# Design review of a nanobody against ferredoxin

Target, ferredoxin: MASRHTLTLTRRSGREETTRASEDETILEAAESADISLPFGCRTGACATCVGRLIDGNISYDRPPRALKTRHIESGYVLCCIARPRTDCRIEIGPGVQAELVSNPWK

Starting nanobody, numbered sequentially along the chain: AVQLQASGGGFVQPGGSLRLSCAASGFPVSNYIVGWFRQAPGKEREFVSAIRFSDGTTYYADSVKGRFTISRDNSKNTVYLQMNSLRAEDTATYYCAAAPSYIFSYDRPEFYLYWGQGTQVTVSS

Computed backbone of the complex, before any changes:
């Protein structure tokens, strides 16, 4: 049986939504099961549509997050469609998070 | 500039011991897991051991459990790998590497962002 964790998904509006997720499911899958809206595209990590920003907690990936540059990974950006929780996680979600990936292309 | 400097390799007989060091600079190592990987000629790079620098939590490959001990010195930003009961199959170039601690894929080299130069460990009678 996989450990279960609390996911807190926050939006820039200040709204928070909480759900439980096992280590066997992705953050996107857990959100879908709880009817929490989370953008996605490819579900493979090839695009950044599902990006969130990890505020607290640990995750694991089954495959490299190819849509993220080194600087994004260091800053805590995660692809919710391929990331699995390893602890309780707090993640900022929403379209503004994806916009941050392109707002400072020089860094 | 980020640097990981691995040292302490050498030639040793089977059953012997070596201690590897990995000195970190240029980044906030407390937010990272520092890992050791090794690669023998003709083989894939494989995980050996890792330590979460902030709290000292350790991880080991099954092939080295009980023989190798990883530790850290916070005052020197340095990680050590004590290798005891060395065997011929431990012969390899050993690399230290660093990955963000929030990614719990410590045994997969593709998730490590920074890599040091290798240090050669040769175990031969």
């Amino acid at each position: 049986m996989a450990s279960r964790h609390t996911l807190t998904l926050t939006r820039r509006s200040g709204r928070e939504e909480t759900t439980r997720a096992s280590e066997d499911e992705t953050i996107l899958e857990a959100a879908e099961s709880a009817d929490i809206s989370l953008p996605f595209g490819c579900r493979t990590g090839a695009c950044a549509t599902c990006v969130g920003r990890l505020i607290d907690g640990n995750i694991s990936y089954d495959r490299p997050p190819r849509a993220l540059k080194t600087r994004h990974i260091e800053s805590g950006y995660v692809l919710c469609c391929i990331a699995r929780p390893r602890t309780d996680c707090r993640i900022e979600i929403g379209p503004g998070v994806q916009a941050e990936l392109v707002s400072n292309p020089w860094k | 500039a980020v640097q990981l400097q691995a040292s302490g390799g050498g030639f040793v007989q089977p059953g012997g011991s070596l201690r590897l060091s990995c000195a970190a600079s240029g980044f906030p190592v407390s937010n990272y897991i520092v890992g050791w990987f090794r690669q023998a000629p003709g083989k894939e790079r494989e995980f050996v051991s890792a330590i979460r620098f902030s709290d000292g939590t350790t991880y080991y490959a099954d092939s080295v459990k009980g023989r190798f001990t990883i530790s850290r010195d916070n005052s020197k930003n340095t990680v050590y790998l004590q290798m005891n009961s060395l065997r011929a199959e431990d012969t390899a170039t050993y690399y230290c590497a660093a990955a963000p601690s929030y990614i719990f894929s410590y045994d997969r080299p593709e998730f490590y962002l920074y890599w040091g130069q290798g240090t050669q460990v040769t175990v031969s009678s």

All structures here are predicted, and every binding outcome is computed from them rather than measured.

1. Against the target, the I103P variant is predicted to perform far worse than the starting design, which serves as the reference until a variant beats it. Ile103, in the binder's CDR3 loop, rests against target Tyr61, whereas the proline variant has no reliable placement. Proline restricts the backbone and removes an amide hydrogen, so it may distort the loop as well as spoil that packing.

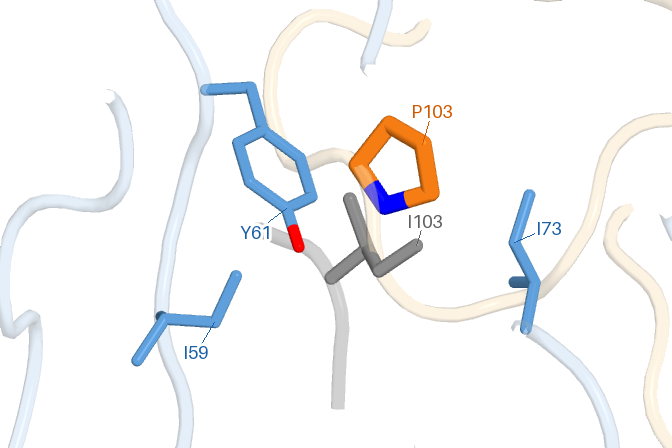
Close-up of I103P, with the old side chain in gray, the new one in orange, and target Ile59, Tyr61 and Ile73 in blue. Only one of the repeated predictions is pictured each time, with dashes for its possible hydrogen bonds; the description keeps to bonds found in a majority of the models.

2. In the F104H variant, predicted recognition of the target is far poorer. Phe104 in CDR3 lies against target Asn58 and Arg86, and its backbone hydrogen-bonds to that of target Ile59. A rigid, more polar imidazole may fit this spot badly, but the modelled complex is too uncertain to show how.

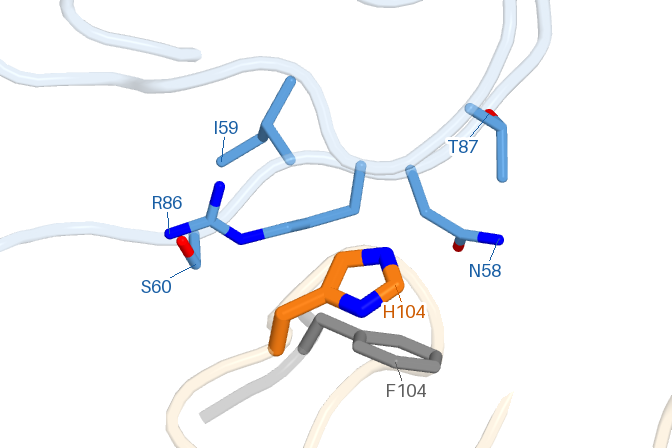
F104H beside target Asn58, Ile59, Ser60 and Arg86.

3. The modelled interaction made by the I103F variant loses strength against the reference. No dependable arrangement replaces the one in which binder Ile103 meets target Tyr61. Phenylalanine is also hydrophobic, so the likely difficulty is its larger, flatter shape.

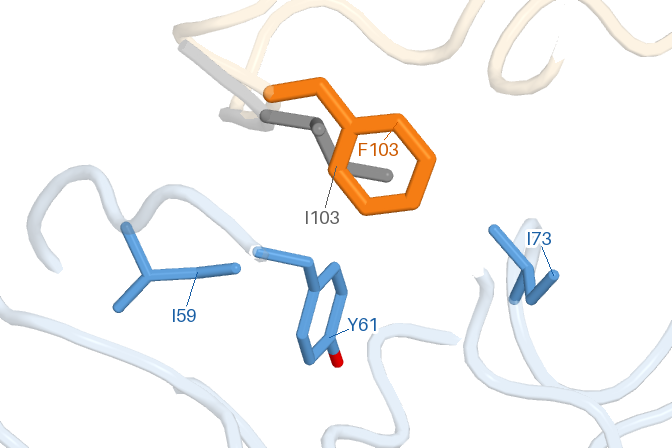
I103F with target Ile59, Tyr61 and Ile73.

4. In this model, L113K appears to leave the binder far worse at binding the target. Leu113 in CDR3 sits against Thr70, Ile73 and Glu74 on a target helix. Lysine could in principle pair with that glutamate, but the variant finds no convincing position, which suggests that nonpolar packing is worth more here than a positive charge.

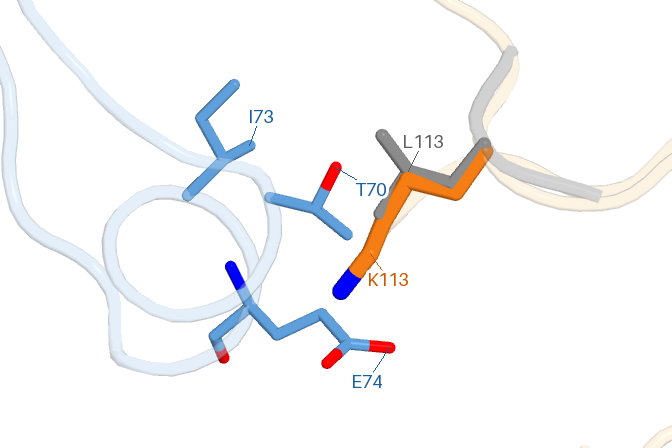
L113K laid onto the reference pose, near target Thr70, Ile73 and Glu74.

5. For binding to the target, S101H is predicted to be harmful. Ser101 in CDR3 only grazes target Asn58, and histidine does the same, so the contacts do not explain the loss.

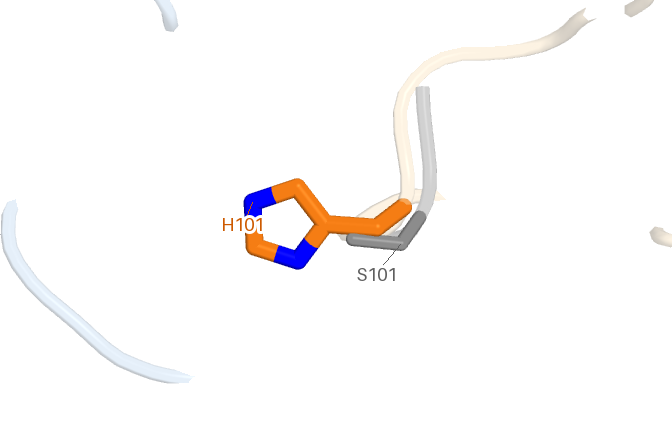
S101H, with no target residue close enough to be drawn.

6. Computed binding strength for the S101Y variant seems far lower than for the reference. Binder Ser101 has only a glancing contact with target Asn58 to lose, yet the tyrosine variant cannot be placed with confidence. Together with round 5, this suggests that the loop accommodates a ring poorly at this position.

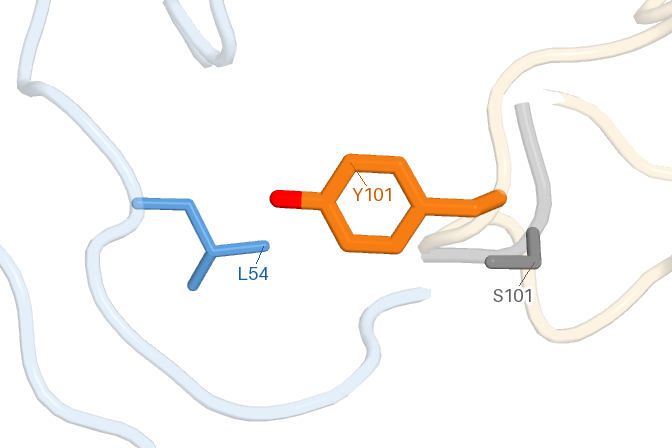
S101Y near target Leu54.

7. Against the target, the P100L variant is predicted to perform far worse than the reference. Pro100 in CDR3 merely brushes target Ile73, and with leucine the binding geometry becomes uncertain. Proline may contribute mainly by holding the loop's backbone in shape.

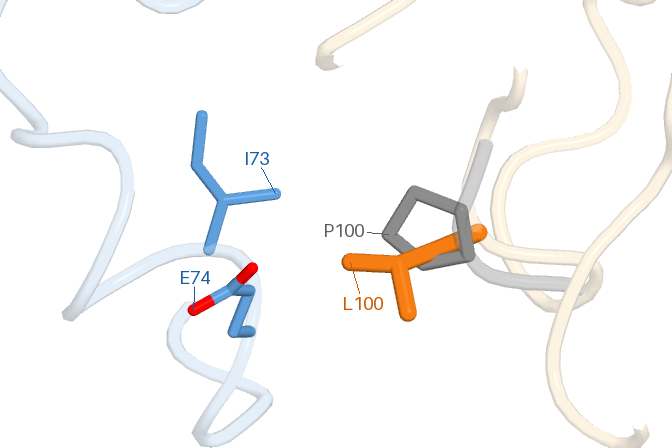
P100L beside target Ile73 and Glu74.

8. In the F111T variant, modelled recognition of the target is far poorer. Phe111 in CDR3 spans target Tyr61 and the loop residues Arg63, Pro64 and Pro65 that follow it. The variant has no trustworthy pose, probably because a small, polar threonine cannot cover the surface that the aromatic ring does.

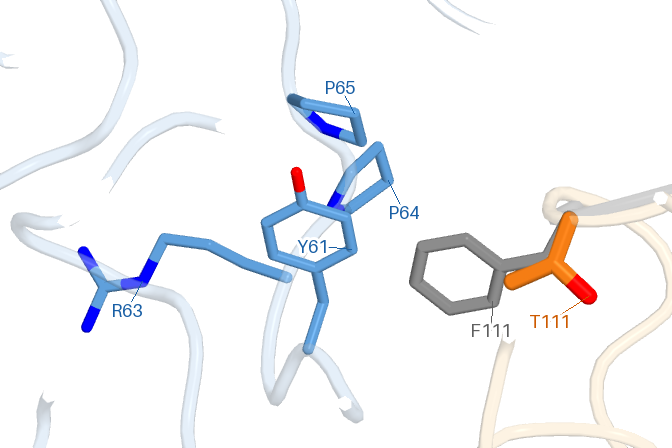
F111T laid onto the reference pose, with target Tyr61, Arg63, Pro64 and Pro65.

9. The interaction made by the R108E variant is predicted to lose a great deal of strength against the reference. Arg108 in CDR3 hydrogen-bonds to the backbone of target Asp62, while the variant's placement is unresolved. Glutamate cannot donate such a bond, and its charge may be repelled by the aspartate.

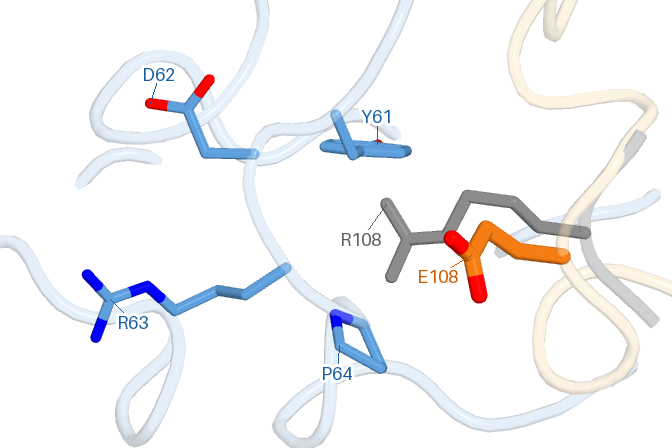
R108E beside target Tyr61, Asp62, Arg63 and Pro64.

10. In this model, I103Y appears to leave the binder far worse at binding the target. As in rounds 1 and 3, replacing the isoleucine that meets target Tyr61 leaves no credible complex. The three results suggest that binder position 103 suits a branched aliphatic side chain without proline's backbone constraint.

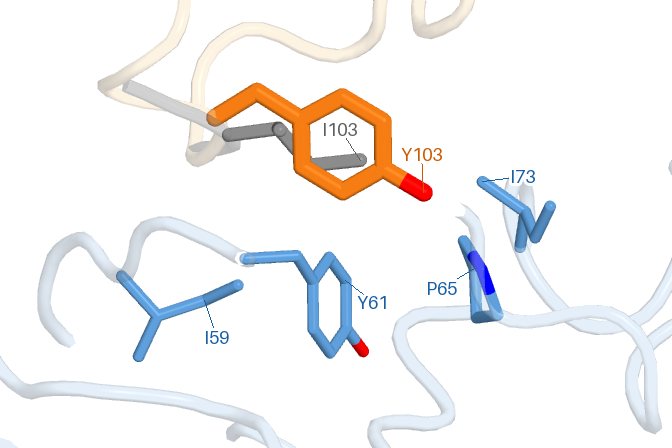
I103Y among target Ile59, Tyr61, Pro65 and Ile73.

11. For binding to the target, Y102V is predicted to be very harmful, so the starting design is still the reference. Tyr102 in CDR3 nestles among target Leu54, Ile59, Ile73, Gly76 and Val78. It also pairs its backbone with that of Ile59 and hydrogen-bonds to the backbone of Ile73. Valine has neither the reach nor the hydroxyl, which probably explains why the variant gives no clear binding mode.

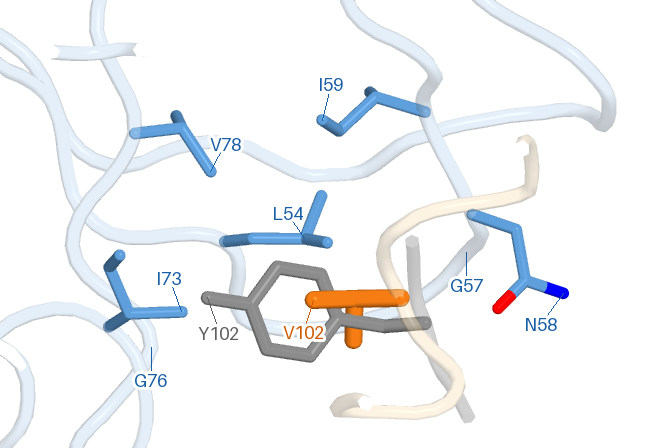
Y102V among target Leu54, Ile59, Ile73, Gly76 and Val78.

12. Computed binding strength for the S105N variant seems far higher than for the reference. Ser105 in CDR3 hydrogen-bonds to the backbone of target Tyr61. Asparagine keeps that bond and adds packing against target Ser60, so its slightly longer polar side chain appears to fit this strand more closely. S105N is carried forward in the new reference.

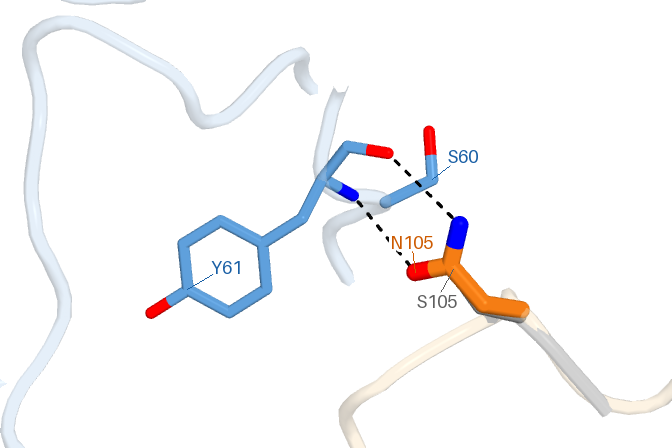
S105N beside target Ser60 and Tyr61.

13. Against the target, the L113H variant is predicted to perform worse than the reference. In that design, binder Leu113 contacts target Ile73 and Glu74. Histidine contacts Thr70 and Ile73 instead, while Tyr32 in the binder's CDR1 gains packing against Glu74. As with lysine, a more polar residue seems a poorer match for this face of the helix, and leucine stays.

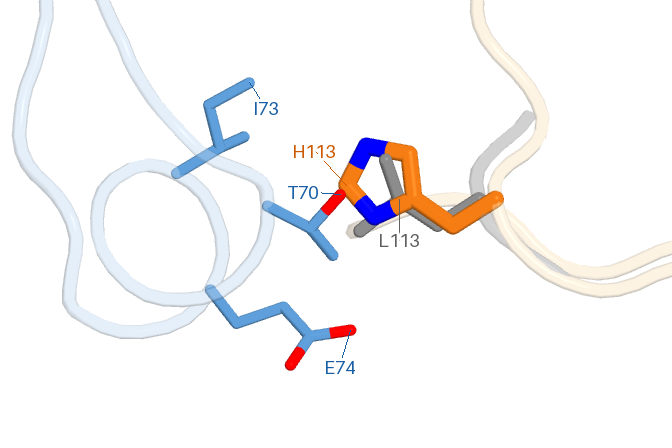
L113H with target Thr70, Ile73 and Glu74.

14. In the N105E variant, predicted recognition of the target is far poorer. Glutamate retains the contacts of binder Asn105, adding a hydrogen bond to target Ser60 and packing against Tyr61. The backbones of binder Ser101 and Tyr102 gain hydrogen bonds to target Asn58, while binder Phe111 loses target Pro65. These mostly added contacts do not account for the drop, though extra length or an unpaired charge might. Asn105 stays.

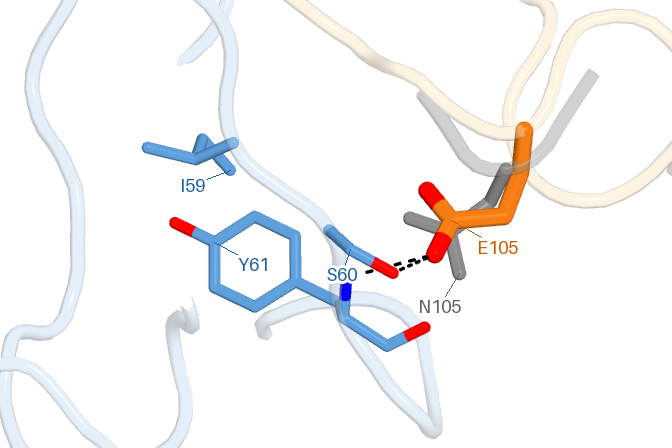
N105E beside target Ile59, Ser60 and Tyr61.

15. The modelled interaction made by the F104Y variant keeps roughly the strength of the reference. Like binder Phe104, tyrosine pairs its backbone with target Ile59 and leans on Arg86. It also reaches target Asn58, which phenylalanine does not in the current reference. The added hydroxyl appears to bring little, and the mutation is not kept.

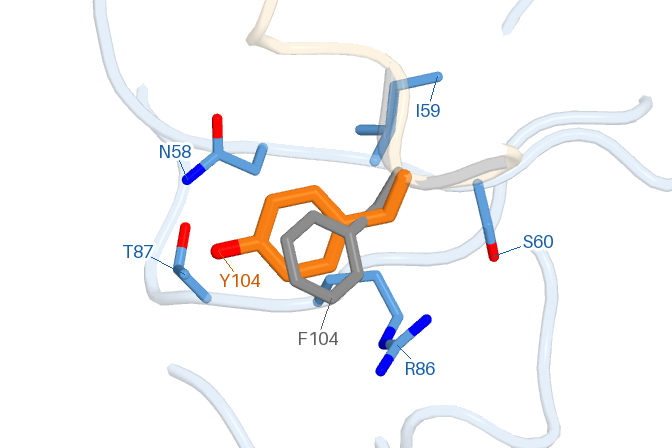
F104Y with target Asn58, Ile59, Ser60 and Arg86.

16. In this model, F104T appears to leave the binder better at binding the target. Threonine preserves the backbone pairing with target Ile59 and the contact with Arg86. It adds packing against target Asn58 and Ile59, along with a side-chain hydrogen bond to the Ile59 backbone. A hydroxyl close to the main chain may serve this strand better than any of the rings tried. F104T joins S105N in the reference.

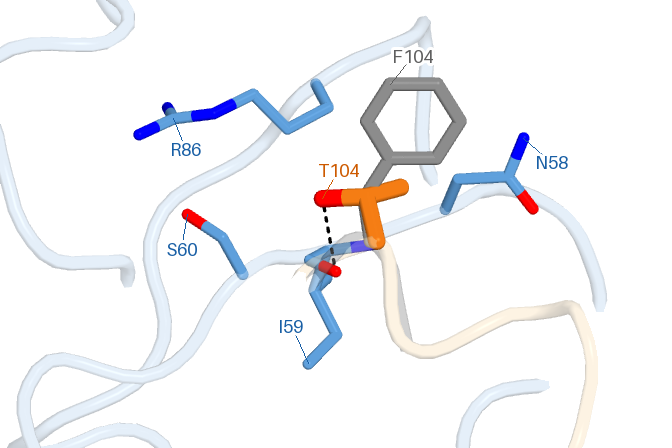
F104T beside target Asn58, Ile59, Ser60 and Arg86.

17. For binding to the target, A99I is predicted to be beneficial. Neither residue at this CDR3 position makes a lasting target contact. Elsewhere, binder Thr104 loses its packing against target Asn58, and binder Leu113 loses target Glu74. The contacts do not explain the gain, although isoleucine might support the loop from within the nanobody. A99I is added to the reference.

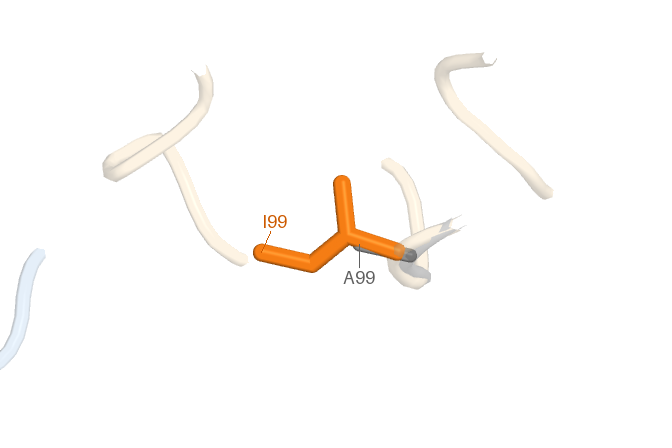
A99I, with no target residue near enough to be drawn.

18. Computed binding strength for the Y114K variant seems level with the reference. Tyr114 in CDR3 lies against target Thr70 and Glu74 and hydrogen-bonds to the latter, whereas lysine forms a salt bridge with Glu74. Binder Pro100 and Leu113 also gain contact with that glutamate, and binder Tyr102 gains a hydrogen bond to the backbone of target Tyr77. These gains seem to offset the loss of the ring, and Tyr114 is retained.

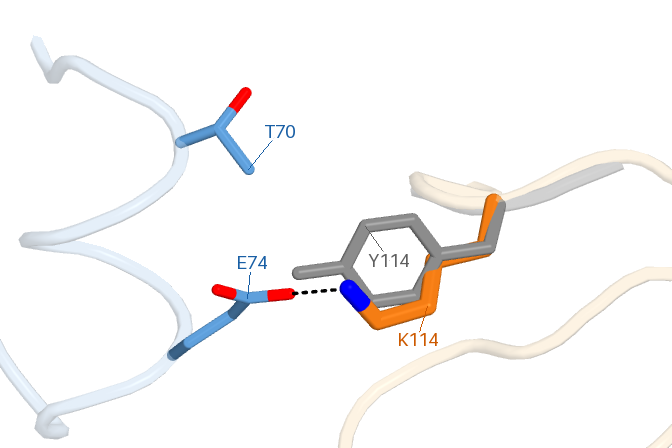
Y114K beside target Thr70 and Glu74.

19. Against the target, the N105W variant is predicted to perform far worse than the reference. Tryptophan keeps both the packing against target Ser60 and the hydrogen bond to the Tyr61 backbone, but binder Tyr102 loses its packing against target Ile73. The bulky indole may shift the loop and unsettle that tyrosine. Asn105 remains.

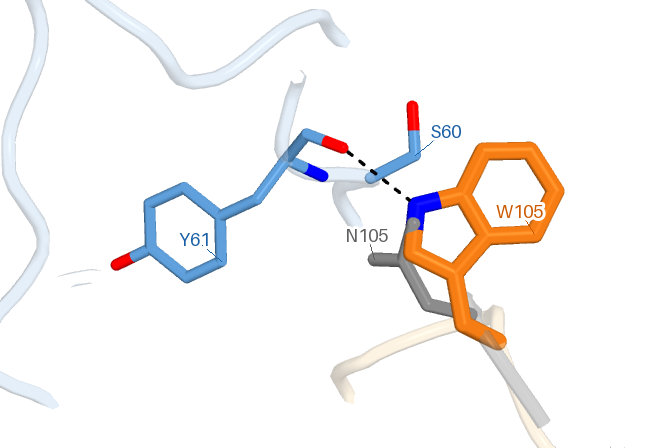
N105W with target Ser60 and Tyr61.

The best design overall is A99I/F104T/S105N. It has a confidently modelled interface and is predicted to bind far better than the starting nanobody.

Final sequence: AVQLQASGGGFVQPGGSLRLSCAASGFPVSNYIVGWFRQAPGKEREFVSAIRFSDGTTYYADSVKGRFTISRDNSKNTVYLQMNSLRAEDTATYYCAAIPSYITNYDRPEFYLYWGQGTQVTVSS

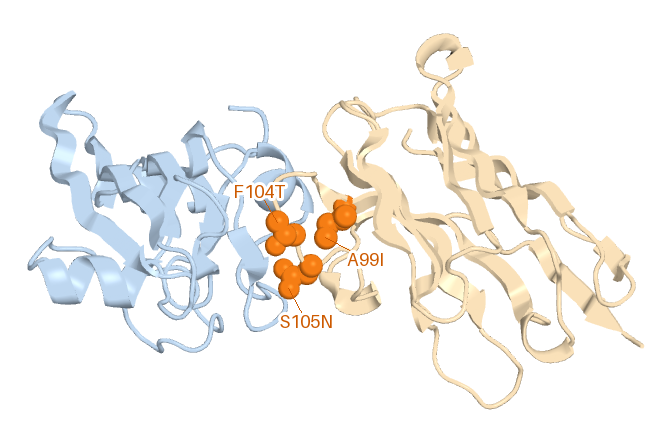
The whole final complex, with the target in pale blue, the binder in pale orange and the side chains changed by A99I/F104T/S105N as orange spheres.

The predictions favor a CDR3 that hydrogen-bonds along the target strand from Ile59 to Tyr61 and covers the nonpolar surfaces beside it. On the binder, that means a large aromatic Tyr102 reaching between target Ile59 and Ile73, a branched Ile103 against target Tyr61, an aromatic Phe111 over target Tyr61, Arg63 and Pro64, and an aliphatic Leu113 against target Ile73. Short polar side chains do best at binder positions 104 and 105, where threonine and asparagine bond to the strand's backbone. Binder Tyr32 and Tyr114 hydrogen-bond to target Glu74, with lysine an equivalent choice at 114, and isoleucine is preferred to alanine at binder position 99 despite making no steady contact.

The predictions disfavor rings at binder positions 101 and 103, histidine at 104, glutamate or tryptophan at 105, charge reversal at 108, and lysine or histidine at 113. They also argue against exchanging binder Pro100 for leucine or shrinking Tyr102 or Phe111.